# A nanobody against a DUF2218 domain: strand edge and charged helix

A binder at this site had to satisfy two kinds of chemistry at once. A β-strand offered backbone hydrogen bonds and small hydrophobic patches, while the helix beside it mixed acids with arginines, so that a charge approaching one partner could also meet a like charge. The target was a DUF2218 domain-containing protein from Hyphomicrobiales. All structures and binding effects described here were computed, not measured in a laboratory.

Target sequence: MPVSEARIQSEYAQRYVGQLCKHFQHKLPVEYRAGTPTATGHITFEFGSCDLVGEDEILTMRAVAETEDDLRRLEDVLARHLERFAFRDNPPIVWADAA

Starting nanobody (VHH): DVQLVESGGGLVQAGGSLRLSCAASGFTFSDYTMYWGRQAPGKGREWVSGIVANGSVAAYASSVKGRFTISRDNAKNTLYLQMNNLKPEDTALYYCVKARSANSISLRGFSPYDYWGQGTQVTVSS

This is the structural model for those sequences.
Amino acid sequence: MPVSEARIQSEYAQRYVGQLCKHFQHKLPVEYRAGTPTATGHITFEFGSCDLVGEDEILTMRAVAETEDDLRRLEDVLARHLERFAFRDNPPIVWADAA
Amino acid sequence: DVQLVESGGGLVQAGGSLRLSCAASGFTFSDYTMYWGRQAPGKGREWVSGIVANGSVAAYASSVKGRFTISRDNAKNTLYLQMNNLKPEDTALYYCVKARSANSISLRGFSPYDYWGQGTQVTVSS
């Protein structure tokens, strides 16, 4: 299955995990564990899923989908939502192949 | 209506340079990540380079890194690709591409929701 990963430098990494998970939890299956030093989340979409980890000022988003087109859709959804929350530092989001 | 009009293509000898331009209209150019893509004869569409809306981050395919430079002029609604040290394998129809995001680039390729221009031909002779 295609996988994409973004590693985002932000002092708000744990907050962004929470904001993304909280936004989707009323519409989609979400597992969210708040915390410091580490916050984690998992969001299940109809067309894929995403693991989120906020730790050490790094937000890691790992997206998985069955097709490349669905993976690109998932990347766009996650990026657009993060951009709305991340107005303070507006960190760039670069999606790449995961190892 | 979104319009992307590419120009600057042509025939060039290997080792030469070209600068492509893309004039954008019908949307707020400065709000969107932009890409260059290309398609060689008989091949699929290839992601070449991308730049976020404010120009602060750019990324490149490994095949062009160090030779190509993407830039944008948001005051002129224009995207650029400076292509140096051109090789025959760079021969392709080059497309300006509008992404849906402002601050995100995907190195994995294009989204089905990306909007494509008509393209400008670059031919590199050996």

Numbering runs sequentially along each chain and follows no antibody scheme. The binder's CDR3 made most of the starting interface, pairing with the target strand at I93 and W95 and reaching along the helix from E68 to E83. Each round mutated the running best, initially the starting design.

## CDR1 and the helix-facing residues of CDR3

Round 1 made F29L in CDR1. Against the running best, it likely won on predicted binding, and it was carried forward. Neither phenylalanine nor leucine kept a steady contact with the target. The differences appeared in CDR3: binder R100 gained a salt bridge to target D76 and packing against R80, and the backbone of binder A102 bonded to target E83, while binder G109 lost its backbone bond to target R72. The smaller side chain may have let the loops settle differently, an indirect effect at most.

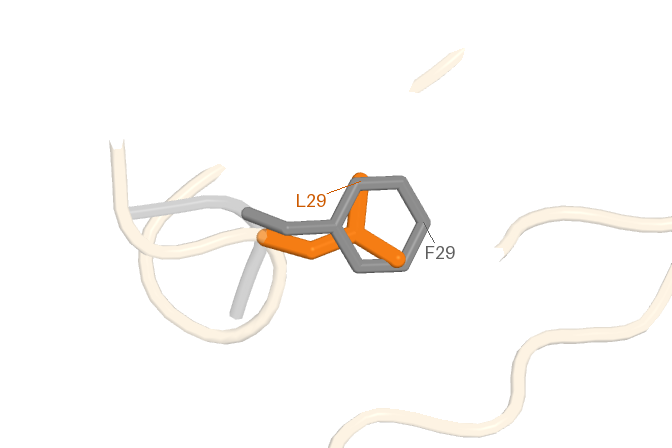
F29L in close-up, with the old side chain gray and the new one orange; target residues, blue in these close-ups, are too distant to appear. In every panel, a dashed line is a polar contact in that particular model; the text counts only contacts that most of the models share.

Round 2 made R100L+Y113F in CDR3. The computed ranking placed the pair about level with the running best, and it was not kept. Leucine gave up the salt bridge to target D76 but also removed a positive charge near target R80, and it scarcely reached either. Phenylalanine still lay against target R73 but no longer against D76, which gained a hydrogen bond from binder S111. Gains and losses may have canceled.

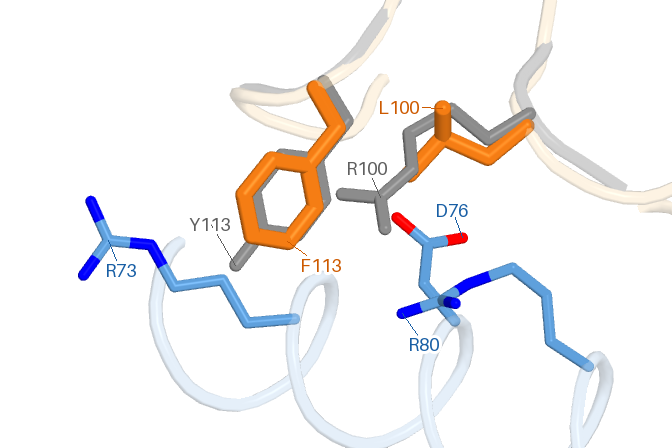
R100L+Y113F with target R73, D76 and R80.

## Around the target strand and E83

Round 3 made V57A in CDR2. In models of the complex, this variant bound less favorably than the running best and was dropped. Alanine still touched target P92, as valine had. Farther away, binder R100 lost its packing on target R80, and binder Y113 its packing on D76. The cost may therefore have arisen at the helix rather than at P92.

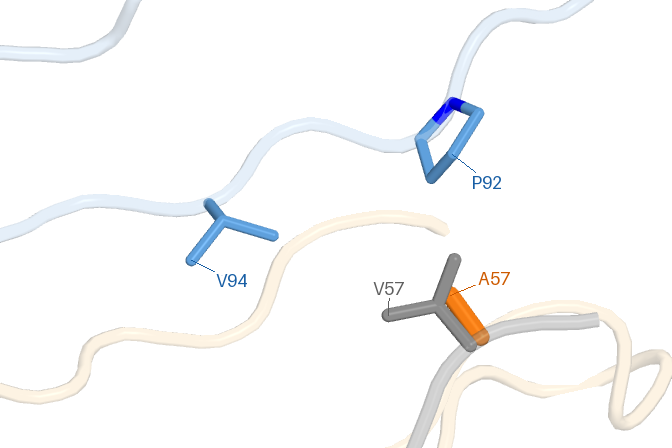
V57A with target P92 and V94.

Round 4 made L107F in CDR3. As a result, predicted affinity fell sharply, and leucine stayed. Phenylalanine retained the packing on target V94 and A96 and the backbone pairing with W95. However, binder N103 lost its bond to the backbone of target P91, and binder R108 came off A96. The rigid ring may have fitted these small strand residues only by disturbing its neighbors.

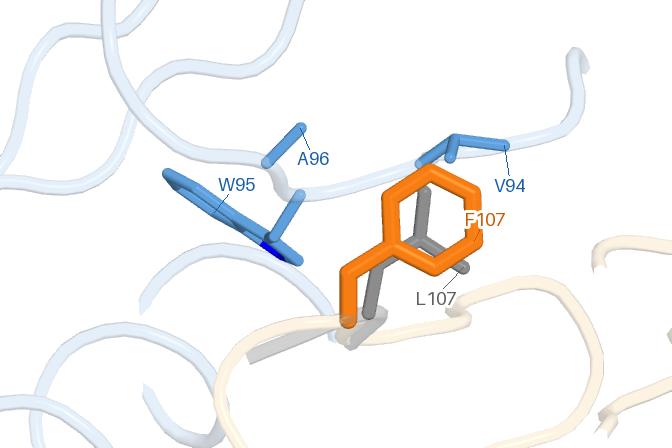
L107F with target V94, W95 and A96.

Round 5 made A102S in CDR3. Introduced into the running best, it produced essentially no net change in predicted binding and was not adopted. Serine kept the backbone bond to target E83 and added one from its hydroxyl. The new bond may only have repaid the cost of taking water away from both groups.

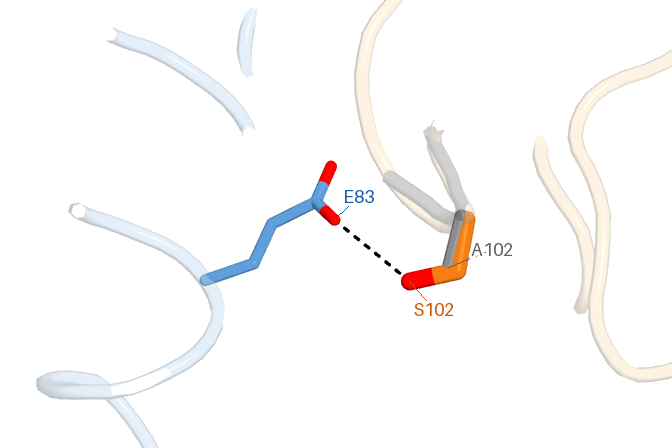
A102S with target E83.

Round 6 made V57W in CDR2. With this mutation, the binder was expected to bind less strongly, so valine remained. Tryptophan packed on target V94 instead of P92. Binder F110 gained a backbone bond to target R72, but three CDR3 contacts disappeared: R100 to target D76, L107 to A96 and R108 to L71. The large ring plausibly shifted how CDR3 sat.

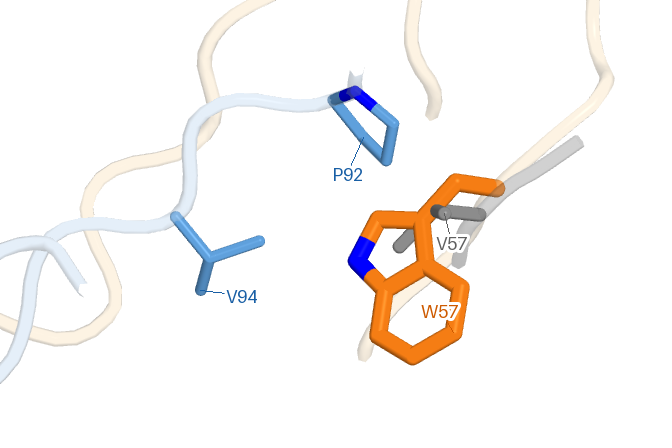
V57W with target P92 and V94.

## The charged face of the helix

Round 7 made R100T+S101T in CDR3. Against the running best, the pair likely won on predicted binding, and both mutations were carried forward. Binder R100 had bridged to target D76 while pressing against the like-charged R80; threonine instead hydrogen-bonded to R80. Position 101 only grazed the helix before and after. Binder S111 gained a bond to target D76, although binder D114 now lay near that same acid. Replacing repulsion with a hydrogen bond could explain the gain, but neither mutation was tested alone.

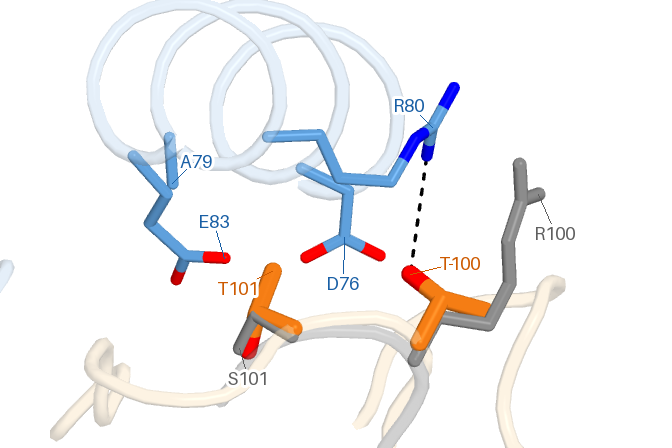
R100T+S101T with target D76, A79, R80 and E83.

Round 8 made Y113D in CDR3. The computed ranking placed it above the running best, which it replaced. Tyrosine had packed on target R73 and D76, whereas aspartate formed a salt bridge with R73. Binder T101 now packed on target D76, and binder S106 and S111 on R72, though S111 lost its bond to D76. Charge pairing appeared to suit R73 better than an aromatic ring did.

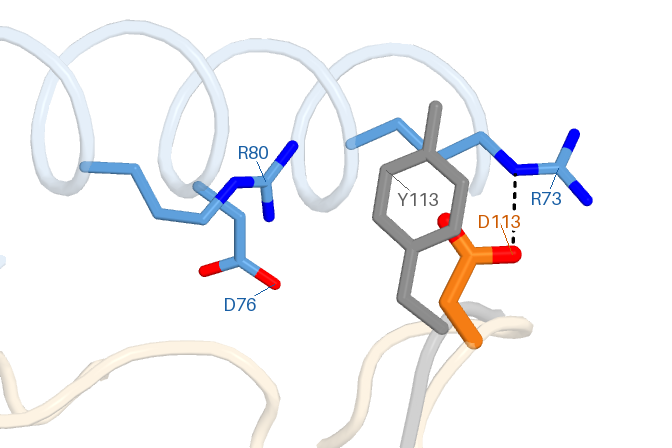
Y113D with target R73, D76 and R80.

## Between strand and helix

Round 9 made S106N in CDR3. In models of the complex, the variant bound less favorably than the running best and was set aside. Asparagine kept serine's hydrogen bond to target E75 but packed on W95 instead of R72. Binder L107 lost target A96, and binder R108 lost L71 while approaching the like-charged R72. Backbone bonding to R72 moved from binder G109 to R108 and F110. The longer side chain seemed to rearrange the loop.

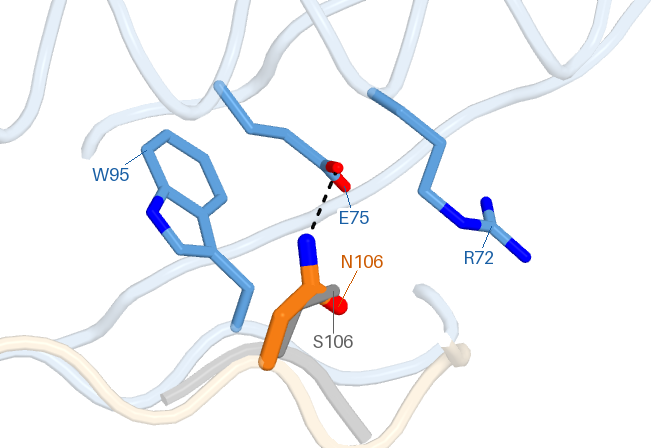
S106N with target R72, E75 and W95.

Round 10 made S106G+G109S in CDR3. As a result, predicted affinity dropped steeply, and the pair was discarded. Binder S106 had contacted target R72 and E75, and the backbone of G109 had bonded to R72. The variant could not be placed reliably on the target, so its contacts were unknown. Removing a hydroxyl and relocating a glycine could each have unsettled the loop.

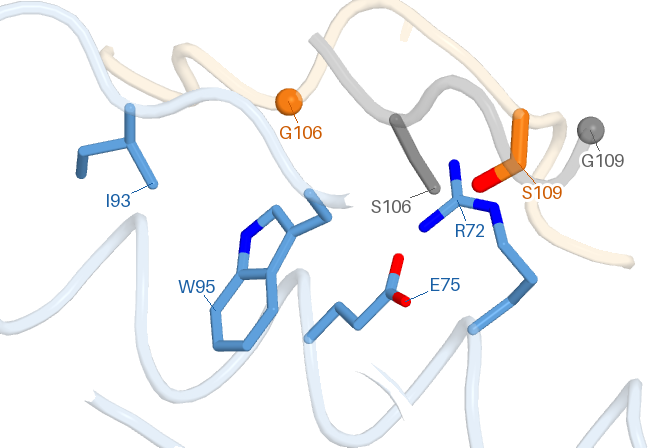
S106G+G109S laid onto the earlier design's pose, with target R72, E75, I93 and W95.

Round 11 made S106P. Introduced into the running best, it produced a loss in predicted binding and was not kept. Proline still packed on target R72 but had no hydroxyl for E75. Binder L107 gained contacts with target S4 and E75 but left V94, and binder N103 lost its bonds to the backbone of target N90 and P91. A new bond from binder Y35 to target R72 apparently did not make up for the altered fit along the strand.

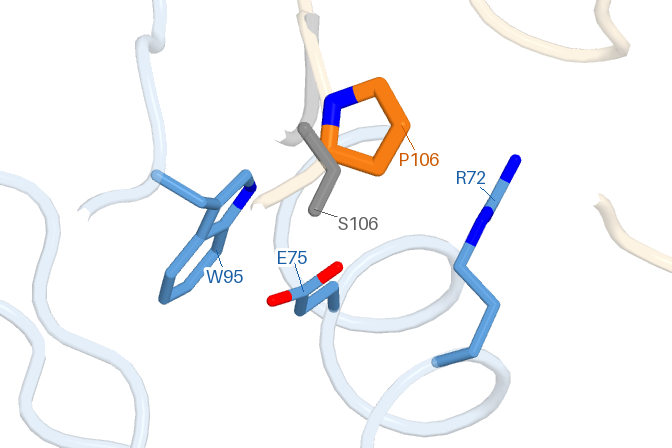
S106P with target R72, E75 and W95.

Round 12 made S106Y. With this mutation, the binder was expected to bind far less strongly, and serine stayed. Tyrosine packed on target R72, E75 and W95, and hydrogen-bonded to D76 instead of E75. Binder S104 gained a bond to target E83, but binder T100, T101 and A102 lost their respective contacts with R80, D76 and E83. The ring probably made room for itself by displacing that stretch from the helix.

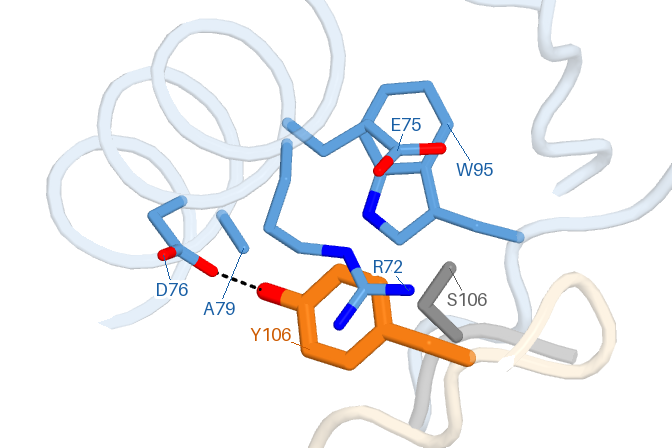
S106Y with target R72, E75, D76, A79 and W95.

## The loop before the target strand

Round 13 made V57A again, now with R100T+S101T and Y113D present. Against the running best, it likely tied on predicted binding, and valine was retained. Alanine again touched target P92, and nothing else shifted. The contacts lost in round 3 had involved binder R100 and Y113, both since replaced, which may explain the different outcome.

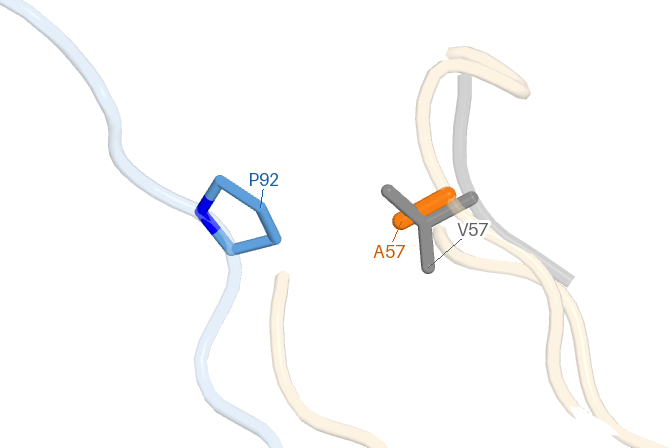
V57A with target P92.

Round 14 made N103A in CDR3. The computed ranking placed it roughly level with the running best, which stayed unchanged. Alanine lost the side-chain hydrogen bonds to target N90 and P91, but kept the packing on E83 and the backbone bonds to E83 and I93. The asparagine's extra bonds apparently contributed little.

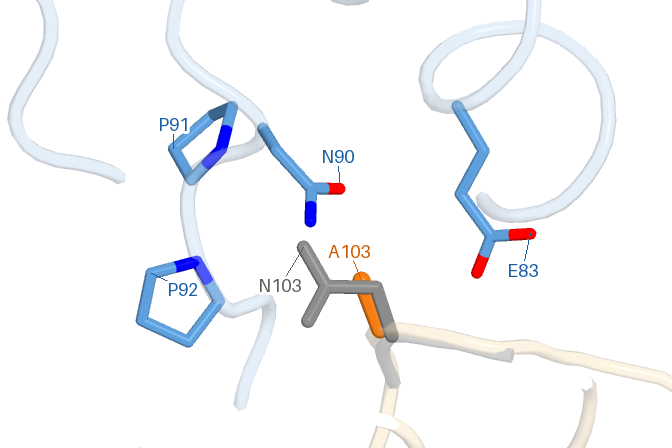
N103A with target E83, N90, P91 and P92.

## The helix from D76 to E83

Round 15 made T101R in CDR3. In models of the complex, the variant bound much less favorably than the running best and was dropped. Threonine had rested on target D76; arginine also reached A79 and R80, placing like charges together. Binder T100 lost its bond to target R80, A102 its bond to E83, and S106 its packing on R72. Binder R108 gained target V3 but neared R72. Bulk and repulsion probably both contributed.

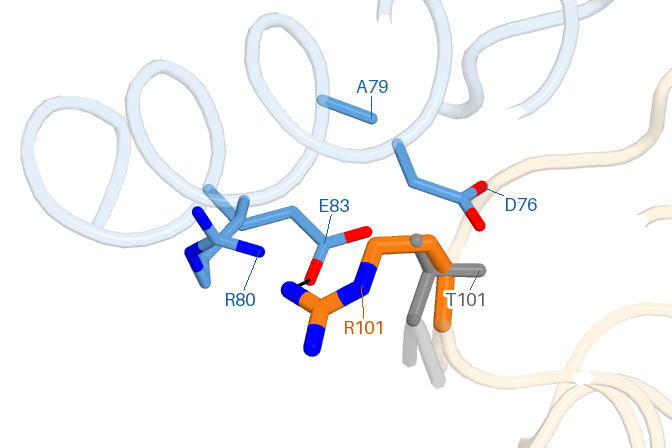
T101R with target D76, A79, R80 and E83.

Round 16 made T101H+A102H in CDR3. As a result, predicted affinity decreased greatly, and neither was kept. Binder H101 added a hydrogen bond to its packing on target D76, and H102 added packing to its backbone bond with E83. Binder S111 traded packing on target R72 for a bond to D76. These contacts did not explain the loss, and neither histidine could be singled out.

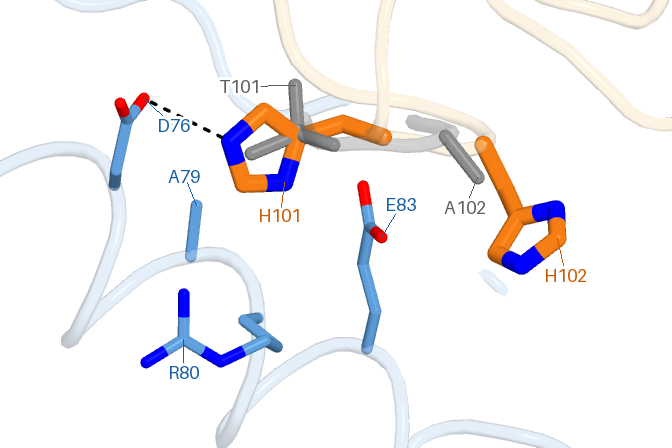
T101H+A102H with target D76, A79, R80 and E83.

## The complete interface

The best design overall carried F29L+R100T+S101T+Y113D. It was predicted to bind far better than the starting nanobody, with a confidently modelled interface.

Final sequence: DVQLVESGGGLVQAGGSLRLSCAASGFTLSDYTMYWGRQAPGKGREWVSGIVANGSVAAYASSVKGRFTISRDNAKNTLYLQMNNLKPEDTALYYCVKATTANSISLRGFSPDDYWGQGTQVTVSS

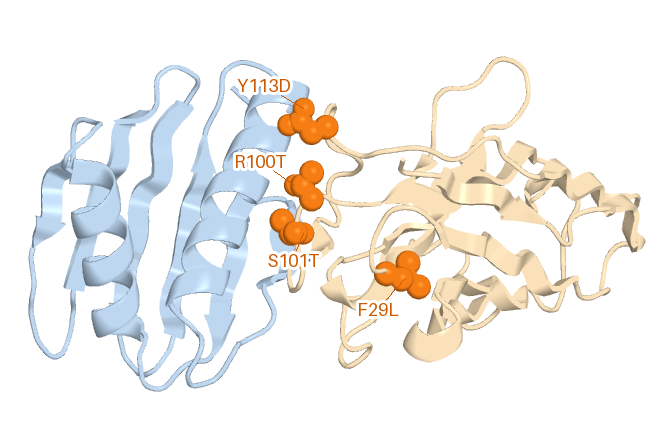
The whole final complex, with the target pale blue, the binder pale orange and side chains that differ from the start as orange spheres.

The predictions favored a CDR3 that paired its backbone with target I93 and W95 through binder positions 103, 105 and 107, with leucine rather than phenylalanine over target V94 and A96. Binder R108 formed salt bridges with target E68, E75 and D97, although it was never mutated to test its worth.

Along the helix, the predictions favored small polar side chains and well-placed charge: the threonine pair at binder 100 and 101 against target R80 and D76, serine at 106 between R72 and E75, and aspartate at 113 opposite R73. Alanine or serine served at binder 102, and asparagine or alanine at 103. Away from the target, leucine was preferred to phenylalanine at binder 29.

The models argued against tryptophan at binder 57, arginine at 101 beside target R80, paired histidines at 101 and 102, and every replacement tried for S106. Added contacts often brought no predicted gain, especially when a larger side chain cost its neighbors theirs.